The binder covers a surface of a CENP-V/GFA domain-containing protein made of a short stretch of strand and several loops, where nonpolar side chains lie among exposed backbone groups and a few charges. It is a 92-residue minibinder that presents a β-sheet to this surface. All structures and effects on binding described here come from prediction, and none from a laboratory test.

Target: MSVSGSCYCGAVKVTCTGEPKVMAVCHCRSCAKWGSINLATLYPCDQVKVEGELVEFTNPPPEGKPKGSNRKTCAKCHSNVLNDHPDTMGLTDIVSGILEQEFKPGMHINYAEATWKVNDDLPKFADVPTELGGSGKMLDNAGNPIASP

Starting binder: QSLRELADFDDDVPSEIRRVADRLEENGDVFISVNGLFIVILRISEDEYIVWLGGRRFEVNAKRLLRFLKFIEENYDKKLDEYIDDLIELLQ

Computed backbone of the complex, before any changes:
């Protein structure tokens, strides 16, 4: 099964095979500075194919850390397309709105950095689930810690 | 009884459920991604868990959680989003 999408002008085409590994709403400040709250759909990097020209920007990694996120935009129209993490997570984060696929997020991540508190029934992680390398610490809709063992 | 205790006393429990029970005991949270369905589980106490599924939140005990996880394991090779109502029924 595959899904496709394109940048705003159509010059960049993205094709994803299989099922997304994660769909999440990311509240981190890096996403906010790049393009607003990120509606993220993550696929393994080897399941994402890109046709067309992208321009990449990567902040220098913190000392001793692997190269992190690589923000990529269409070379022609400059719209945001994806942010890949080959050296850390092995996942490609595609701007969900460009894919012809319903966005059904399972969680909010980096909610400790949220500038907009959301009143929905989704789980909210201060950073990310432990399965994704985070603390697993969870917050309520208002951003306060919820009880855990 | 906790999920781990129930899993330890049941000889037929699949290894994936034992892994989930161990992670809930050790880390408090588990994230499960199956065929585009995303499930988050949080352990609150020995017999008290929260399950998030399909944009909804459910408070369940360990027995109900075990039945829910067994259904997932029995049907992991199917499109589980087509069974969302059955999954919700297991959590209510």
């Amino acid at each position: 099964m595959s899904v496709s999408g394109s940048c705003y002008c159509g010059a960049v085409k993205v094709t994803c095979t299989g099922e997304p590994k994660v769909m999440a709403v990311c509240h981190c400040r890096s996403c906010a500075k790049w393009g607003s709250i990120n509606l993220a759909t993550l696929y393994p990097c080897d399941q994402v194919k890109v046709e067309g020209e992208l321009v990449e920007f990567t902040n220098p990694p913190p000392e001793g850390k692997p190269k992190g996120s690589n923000r990529k935009t269409c070379a022609k129209c400059h719209s945001n397309v994806l942010n890949d993490h080959p050296d850390t997570m092995g996942l490609t984060d595609i701007v969900s709105g460009i894919l012809e696929q319903e966005f059904k997020p399972g969680m909010h991540i980096n909610y400790a950095e949220a500038t907009w508190k959301v009143n929905d029934d989704l789980p909210k992680f201060a950073d990310v689930p432990t399965e994704l390398g985070g603390s697993g610490k969870m917050l309520d809709n208002a951003g306060n810690p919820i009880a855990s063992p | 009884q906790s999920l781990r205790e129930l899993a330890d006393f049941d000889d037929d429990v699949p290894s994936e459920i034992r892994r989930v029970a161990d992670r809930l005991e050790e880390n408090g949270d588990v994230f499960i991604s199956v065929n585009g369905l995303f499930i988050v589980i949080l352990r609150i106490s020995e017999d008290e868990y929260i399950v998030w599924l399909g944009g909804r939140r459910f408070e369940v005990n360990a027995k109900r959680l075990l039945r829910f996880l067994k259904f997932i394991e029995e049907n992991y090779d199917k499109k589980l989003d087509e069974y969302i109502d059955d999954l919700i029924e297991l959590l209510q």

In the starting design, the binder's F31 and F38 lie against the target around V22, while its V40, L42 and W52 cover the target's P123, F125 and M138. The binder's S33, W52 and D29 hydrogen-bond to the target's K21, D121 and T130, respectively, and its R23 forms a salt bridge with the target's E131. Each mutant carries two replacements in the binder and is made from the best design so far, initially the starting one.

With the starting design as the baseline, N35F with K79V lowers predicted affinity. Both positions are in binder loops, where N35 grazes the target's E19 and K79 its M1. Neither new side chain finds a steady partner, and the binder's S33 loses its hydrogen bond to the target's K21 backbone. The added hydrophobic surface seems to buy nothing here.

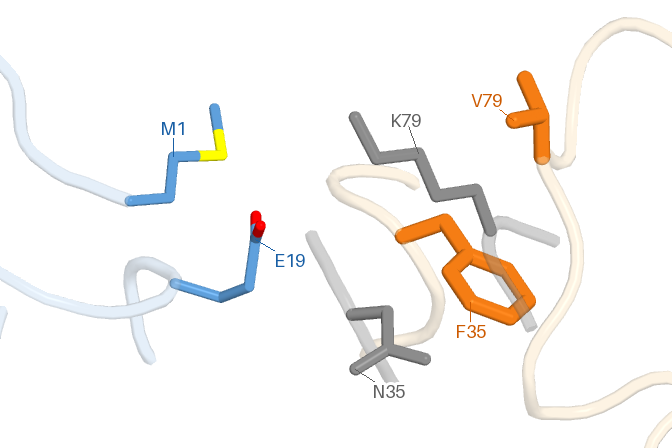
N35F and K79V near the target's E19 and M1, with old side chains in gray, new ones in orange and target residues in blue. In every panel, a dashed line is a polar contact in that particular model; the text follows the consensus of the predictions, so the two can differ.

N35K with L42S is predicted to bind much more weakly than the best design so far. The lysine makes no lasting contact, despite the target's acidic E19 nearby. On the binder's second strand, L42 reaches the target's M138 and I146, whereas the small, polar serine reaches only M138. The binder's S33 also loses its backbone bond, so thinner packing may be only part of the cost.

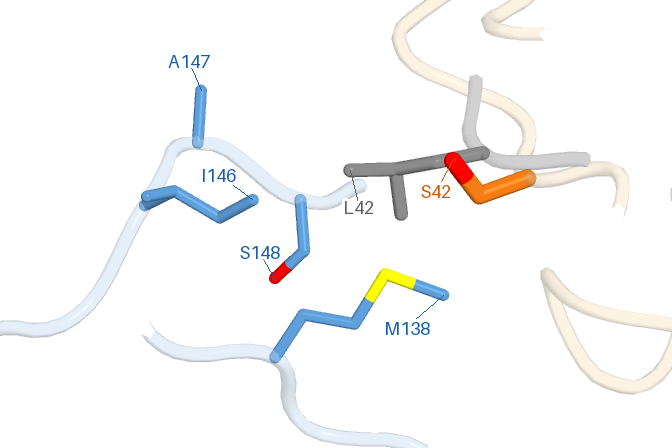
L42S with the target's M138, I146, A147 and S148.

If G36L and I44E are introduced, the predicted verdict is severe impairment. The mutant cannot be placed on the target with confidence. In the parent, the loop residue G36 skims the target's E19, and I44 on the second strand skims its A147 to P149. Glycine allows turn geometries that leucine resists, and glutamate is a weaker strand former than isoleucine, so either could disturb the binder's shape.

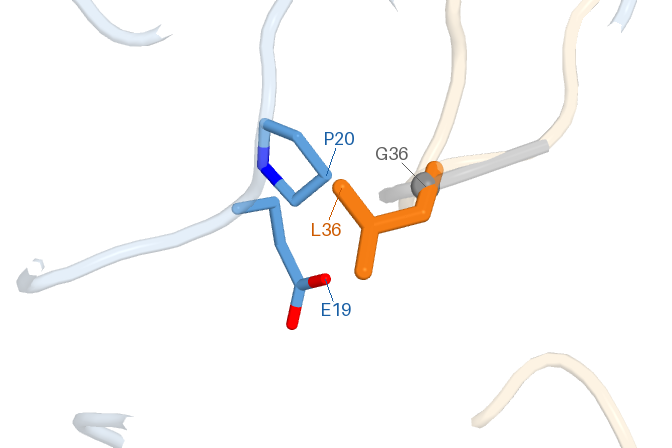
G36L near the target's E19 and P20, with the mutant laid onto the earlier design's pose.

If the binder takes on W52Y and E82D, its engagement is expected to be greatly impaired. W52, on the third strand, hydrogen-bonds to the target's D121 backbone and rests on its L122, P123 and M138. The smaller tyrosine still touches the first three but loses the bond and M138. Position 82, in a helix, has no steady contact either way, although aspartate suits helices less well than glutamate.

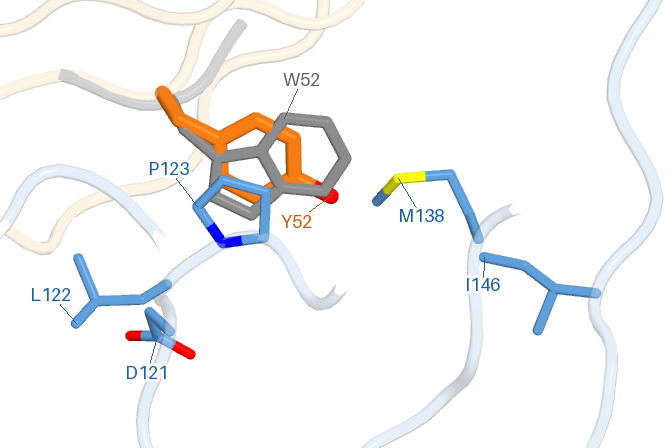
W52Y with the target's D121, L122, P123, M138 and I146.

Against the best design so far, S33A with I44R sharply lowers predicted affinity. No reliable pose emerges. Alanine lacks the hydroxyl that S33, on the first strand, can offer the target's K21 backbone, and arginine puts a long, charged side chain at the lightly touching position 44. Their effects cannot be separated.

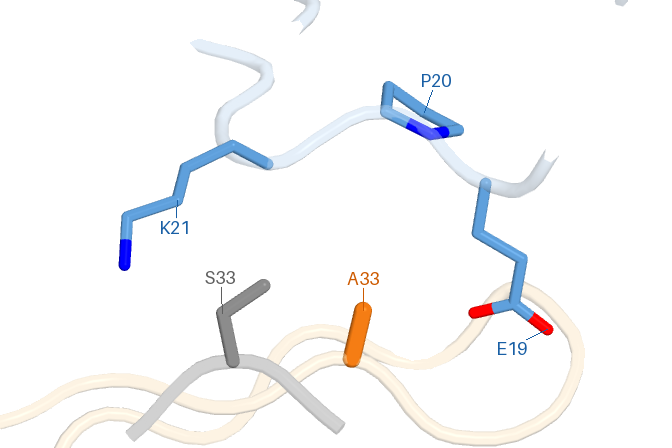
S33A with the target's E19, P20 and K21.

S45G with R57K comes out stronger than the best design so far in the prediction. On the second strand, S45 has no steady contact, while glycine just reaches the target's P149. On the fourth, lysine keeps both the charge of arginine and its glancing contact with the target's D121. Such small changes do not explain the gain. Both replacements are carried forward.

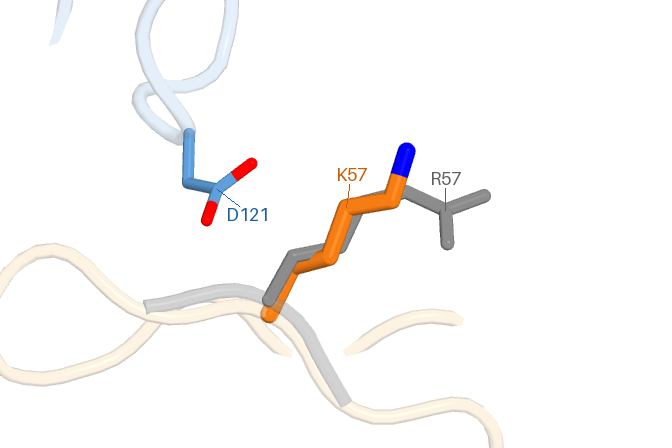
R57K beside the target's D121.

With N35R and W52Y introduced, the forecast for binding is a large impairment. Arginine only brushes the target's E19, as asparagine does, and forms no salt bridge. Tyrosine again gives up the bond to the target's D121 and the contact with its M138. The binder's V40 also leaves that methionine, suggesting looser packing across the patch.

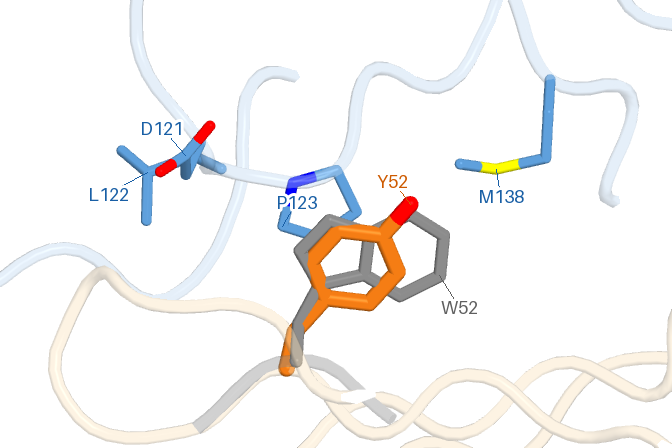
W52Y with the target's D121, L122, P123 and M138.

A binder taking on F38Y and I44M will likely engage the target less well. F38, on the second strand, spans the target's P20 to M23 and G106; tyrosine keeps V22, M23 and G106 but loses P20 and K21. Methionine settles against the target's A147. Farther away, the binder's R23 loses its salt bridge and its F31 leaves the target's P129, which may reflect a shift of the whole sheet.

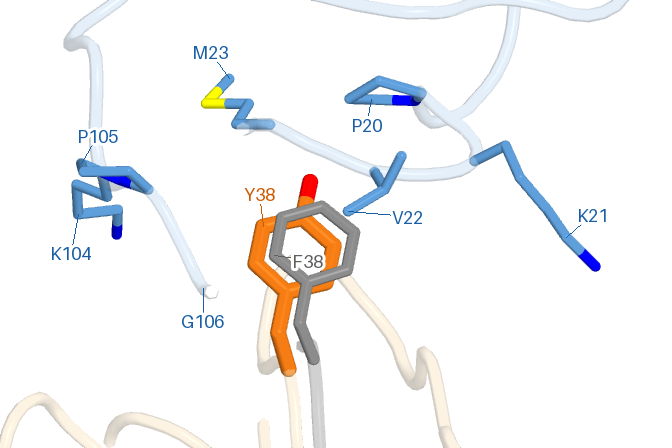
F38Y with the target's P20 to M23 and K104 to G106.

Relative to the best design so far, R23M with L42F greatly reduces computed affinity. The complex has no dependable predicted arrangement. Methionine cannot replace the salt bridge from R23, on the binder's second helix, to the target's E131. Phenylalanine is bulkier and flatter than leucine and may fit poorly against the target's M138. Either could be responsible.

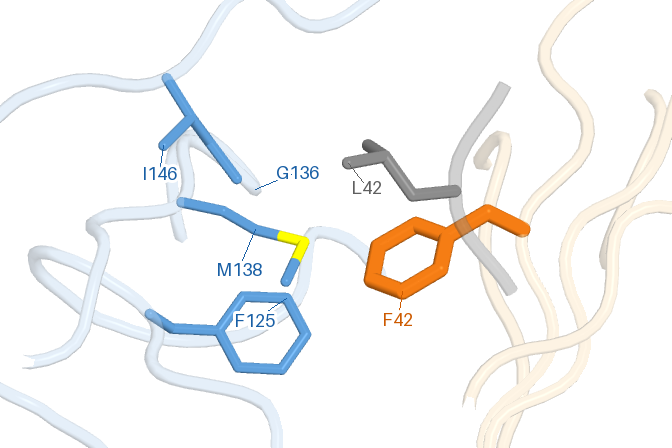
L42F with the target's F125, G136, M138 and I146.

F31L with R43L, compared with the best design so far, is modelled as much weaker. The ring of F31, on the first strand, touches the target's V22, M107 and P129, while leucine holds only M107 and probably leaves the site underfilled. On the second strand, L43 lies against the target's P149 just as R43 does. The binder's R23 also loses its salt bridge.

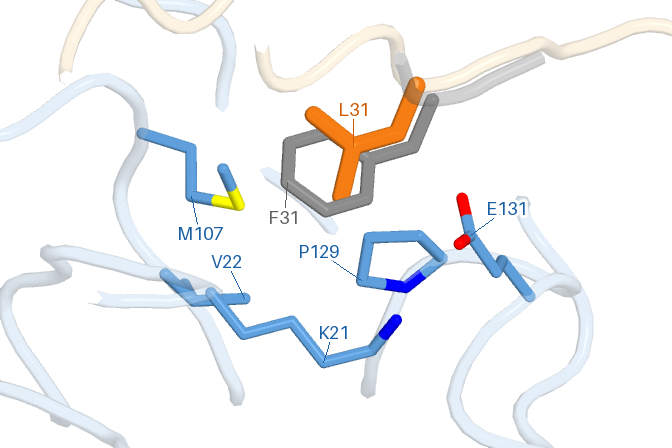
F31L with the target's K21, V22, M107, P129 and E131.

If F31Q and W52Y are introduced, binding is predicted to suffer badly. The mutant has no trustworthy pose, so its contacts are unknown. Glutamine would bring a polar amide to the target's nonpolar V22, M107 and P129, a plausible mismatch, while tyrosine would shrink the ring over the target's L122, P123 and M138.

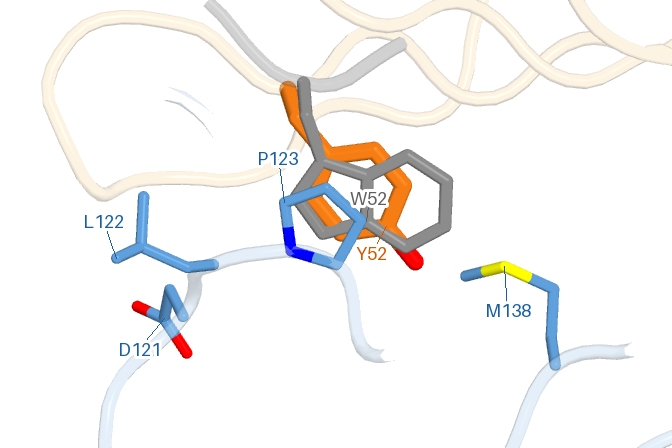
W52Y beside the target's D121, L122, P123 and M138.

When the binder takes on F31Y and G55N, its predicted engagement falls steeply. Tyrosine keeps the phenylalanine's contacts, adds the target's E131 and hydrogen-bonds to its K21 backbone. In the loop, N55 skims the target's D121 and L122 as glycine does. The contacts do not account for the loss; the cost of burying a hydroxyl or of changing a loop glycine is a possibility.

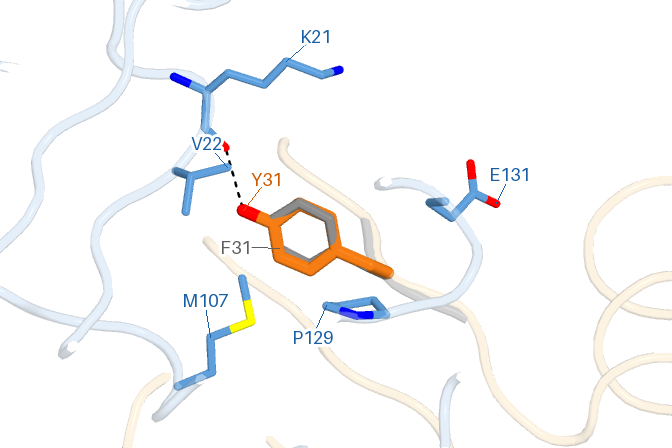
F31Y with the target's K21, V22, M107, P129 and E131.

Taking the best design so far as the baseline, F38L with W52E lowers predicted affinity by a wide margin. No convincing pose is found. Two aromatic rings go at once: leucine offers less surface to the target's strand around V22, and glutamate brings a negative charge to its nonpolar L122 and P123, next to the acidic D121.

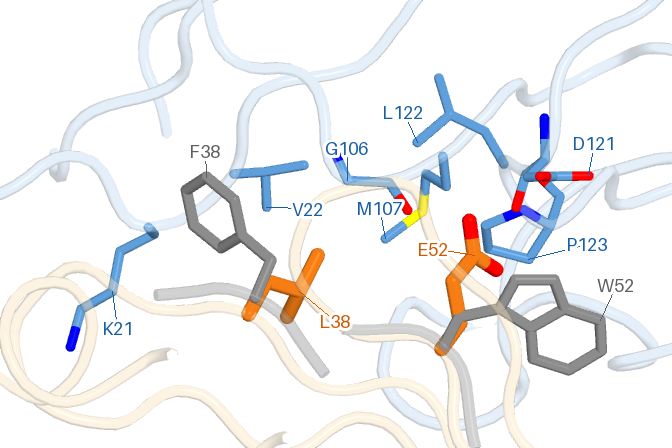
F38L and W52E near the target's K21, V22, G106, M107 and D121 to P123, with the mutant laid onto the earlier design's pose.

R43L with G45S is computed to be far weaker than the best design so far. Leucine keeps arginine's contact with the target's P149, but the restored serine loses glycine's light touch there, and the binder's V40 leaves the target's M138. These changes look small for so large a drop. Both mutants with R43L fare badly, which casts suspicion on it without isolating it.

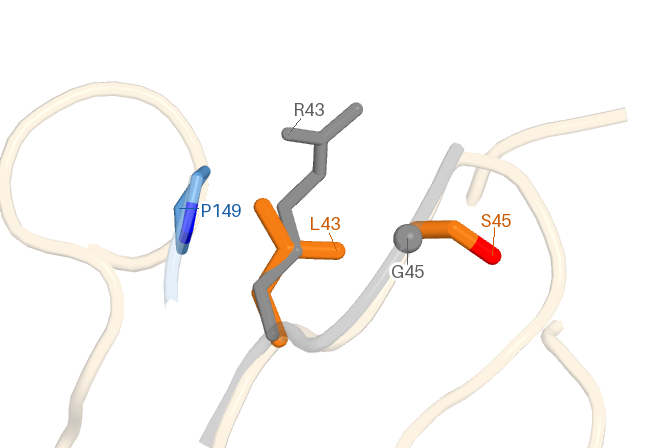
R43L and G45S beside the target's P149.

Introducing F38M and R43V brings a predicted verdict of major impairment. Methionine keeps the target's V22, M23 and G106 and adds M107, but lets go of P20 and K21; a flexible chain may cover this strand less well than a flat ring. The short valine no longer reaches the target's P149, and the binder's V40 again parts from the target's M138.

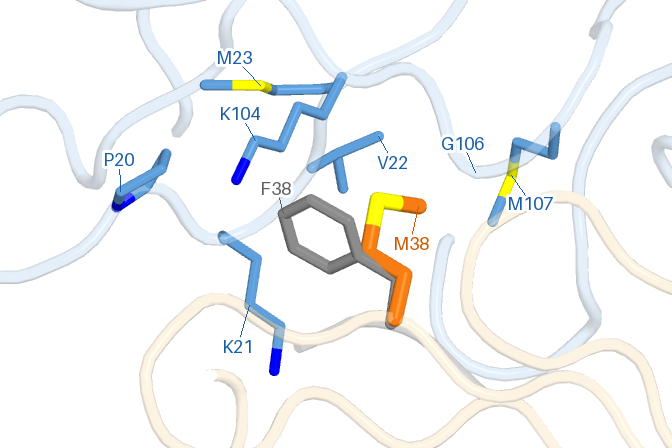
F38M with the target's P20 to M23, K104, G106 and M107.

If the binder takes on S33Q and F38Y, its engagement will likely be much impaired. The longer glutamine hydrogen-bonds to the target's backbone at P20 instead of K21, and tyrosine again loses contact with both of those residues. Together they may loosen the fit along this edge of the site.

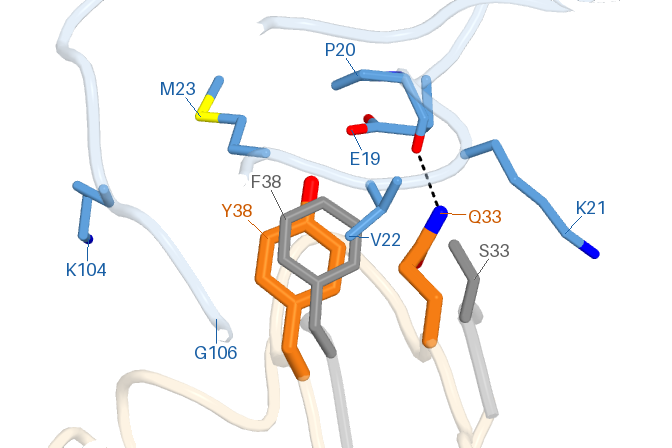
S33Q and F38Y with the target's E19 to M23, K104 and G106.

With the best design so far as the baseline, D29S with F38Y raises predicted affinity. On the first strand, D29 hydrogen-bonds to the target's T130 and touches its F125 and G136. Serine trades these for a bond to the G136 backbone and contact with M138, and Y38 this time keeps the target's K21. The binder's F31 gains the target's E131, its L42 regains I146, and its R43 makes a backbone hydrogen bond to S148.

A small, neutral residue at 29 may let the sheet settle more closely. Since F38Y also appears in two weaker mutants, D29S is the likelier source of the gain, though it is never tried alone. Both replacements are carried forward.

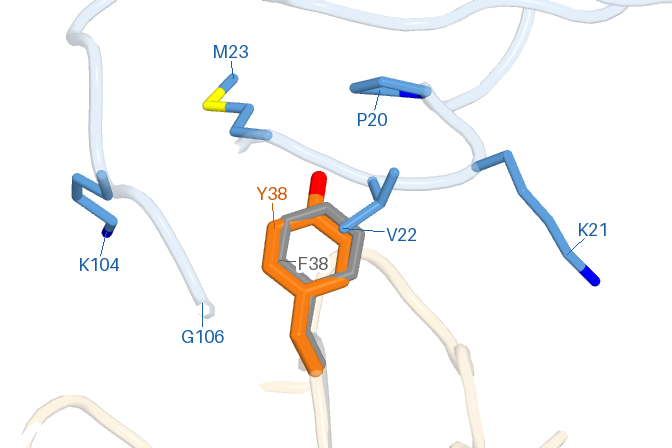
F38Y with the target's P20 to M23, K104 and G106.

E46G with W52Y is predicted to be about equivalent to the best design so far. The loop position 46 has no steady contact before or after. In this background W52 already lacks its bond to the target's D121, and tyrosine keeps the same packing on the target's L122, P123 and M138. That may be why W52Y is tolerated here, although its partner replacements in the earlier mutants also differ. Neither replacement is kept.

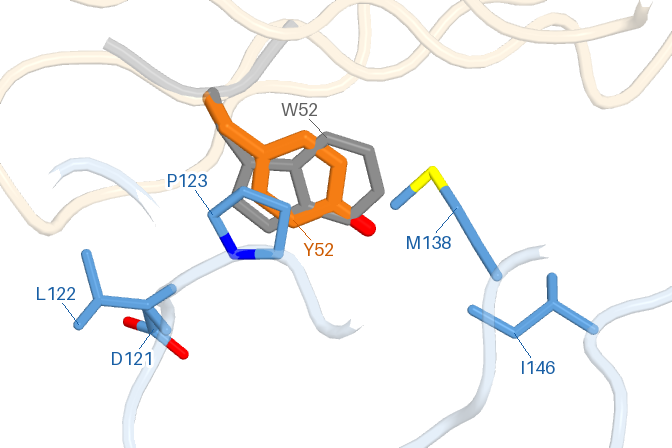
W52Y among the target's D121, L122, P123, M138 and I146.

The best design overall carries D29S, F38Y, S45G and R57K. It is predicted to bind far better than the starting design, and its interface is modelled with confidence.

Final binder: QSLRELADFDDDVPSEIRRVADRLEENGSVFISVNGLYIVILRIGEDEYIVWLGGRKFEVNAKRLLRFLKFIEENYDKKLDEYIDDLIELLQ

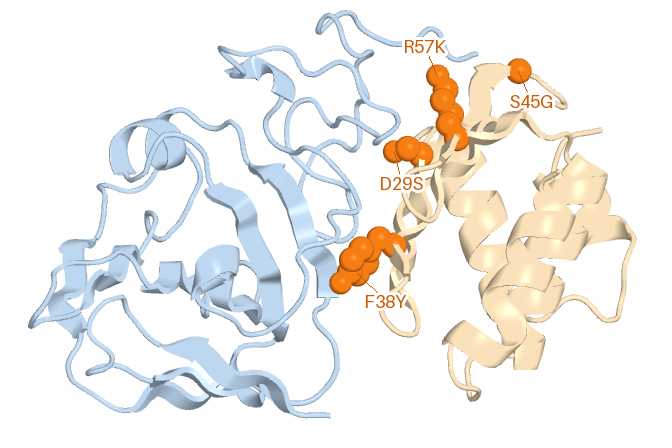
The final complex, with the target in pale blue, the binder in pale orange and the side chains that differ from the start as orange spheres.

For this target, the predictions favor a sheet with a nonpolar center, bearing in mind that every replacement is judged as part of a pair. Binder position 31 does best with phenylalanine against the target's V22, M107 and P129, and position 38 with phenylalanine or tyrosine along its K21 to M23. The binder's V40 and L42 supply aliphatic packing around the target's M138, beside an aromatic at 52. Tryptophan is the safer choice there, with tyrosine matching it only in a mutant that keeps the M138 contact.

Around that center, the predictions favor small hydrogen-bonding side chains, with serines at binder positions 29 and 33 meeting the target's backbone at G136 and K21. They also favor keeping the binder's R23 paired with the target's E131, and its R43, G45 and K57 at the rim. The changes to avoid are those found in the mutants modelled as weaker: removing the rings at 31, 38 or 52, adding a hydroxyl at 31, resizing 33 or 42, putting a charge at 44, enlarging 35, and replacing the loop glycines at 36 and 55.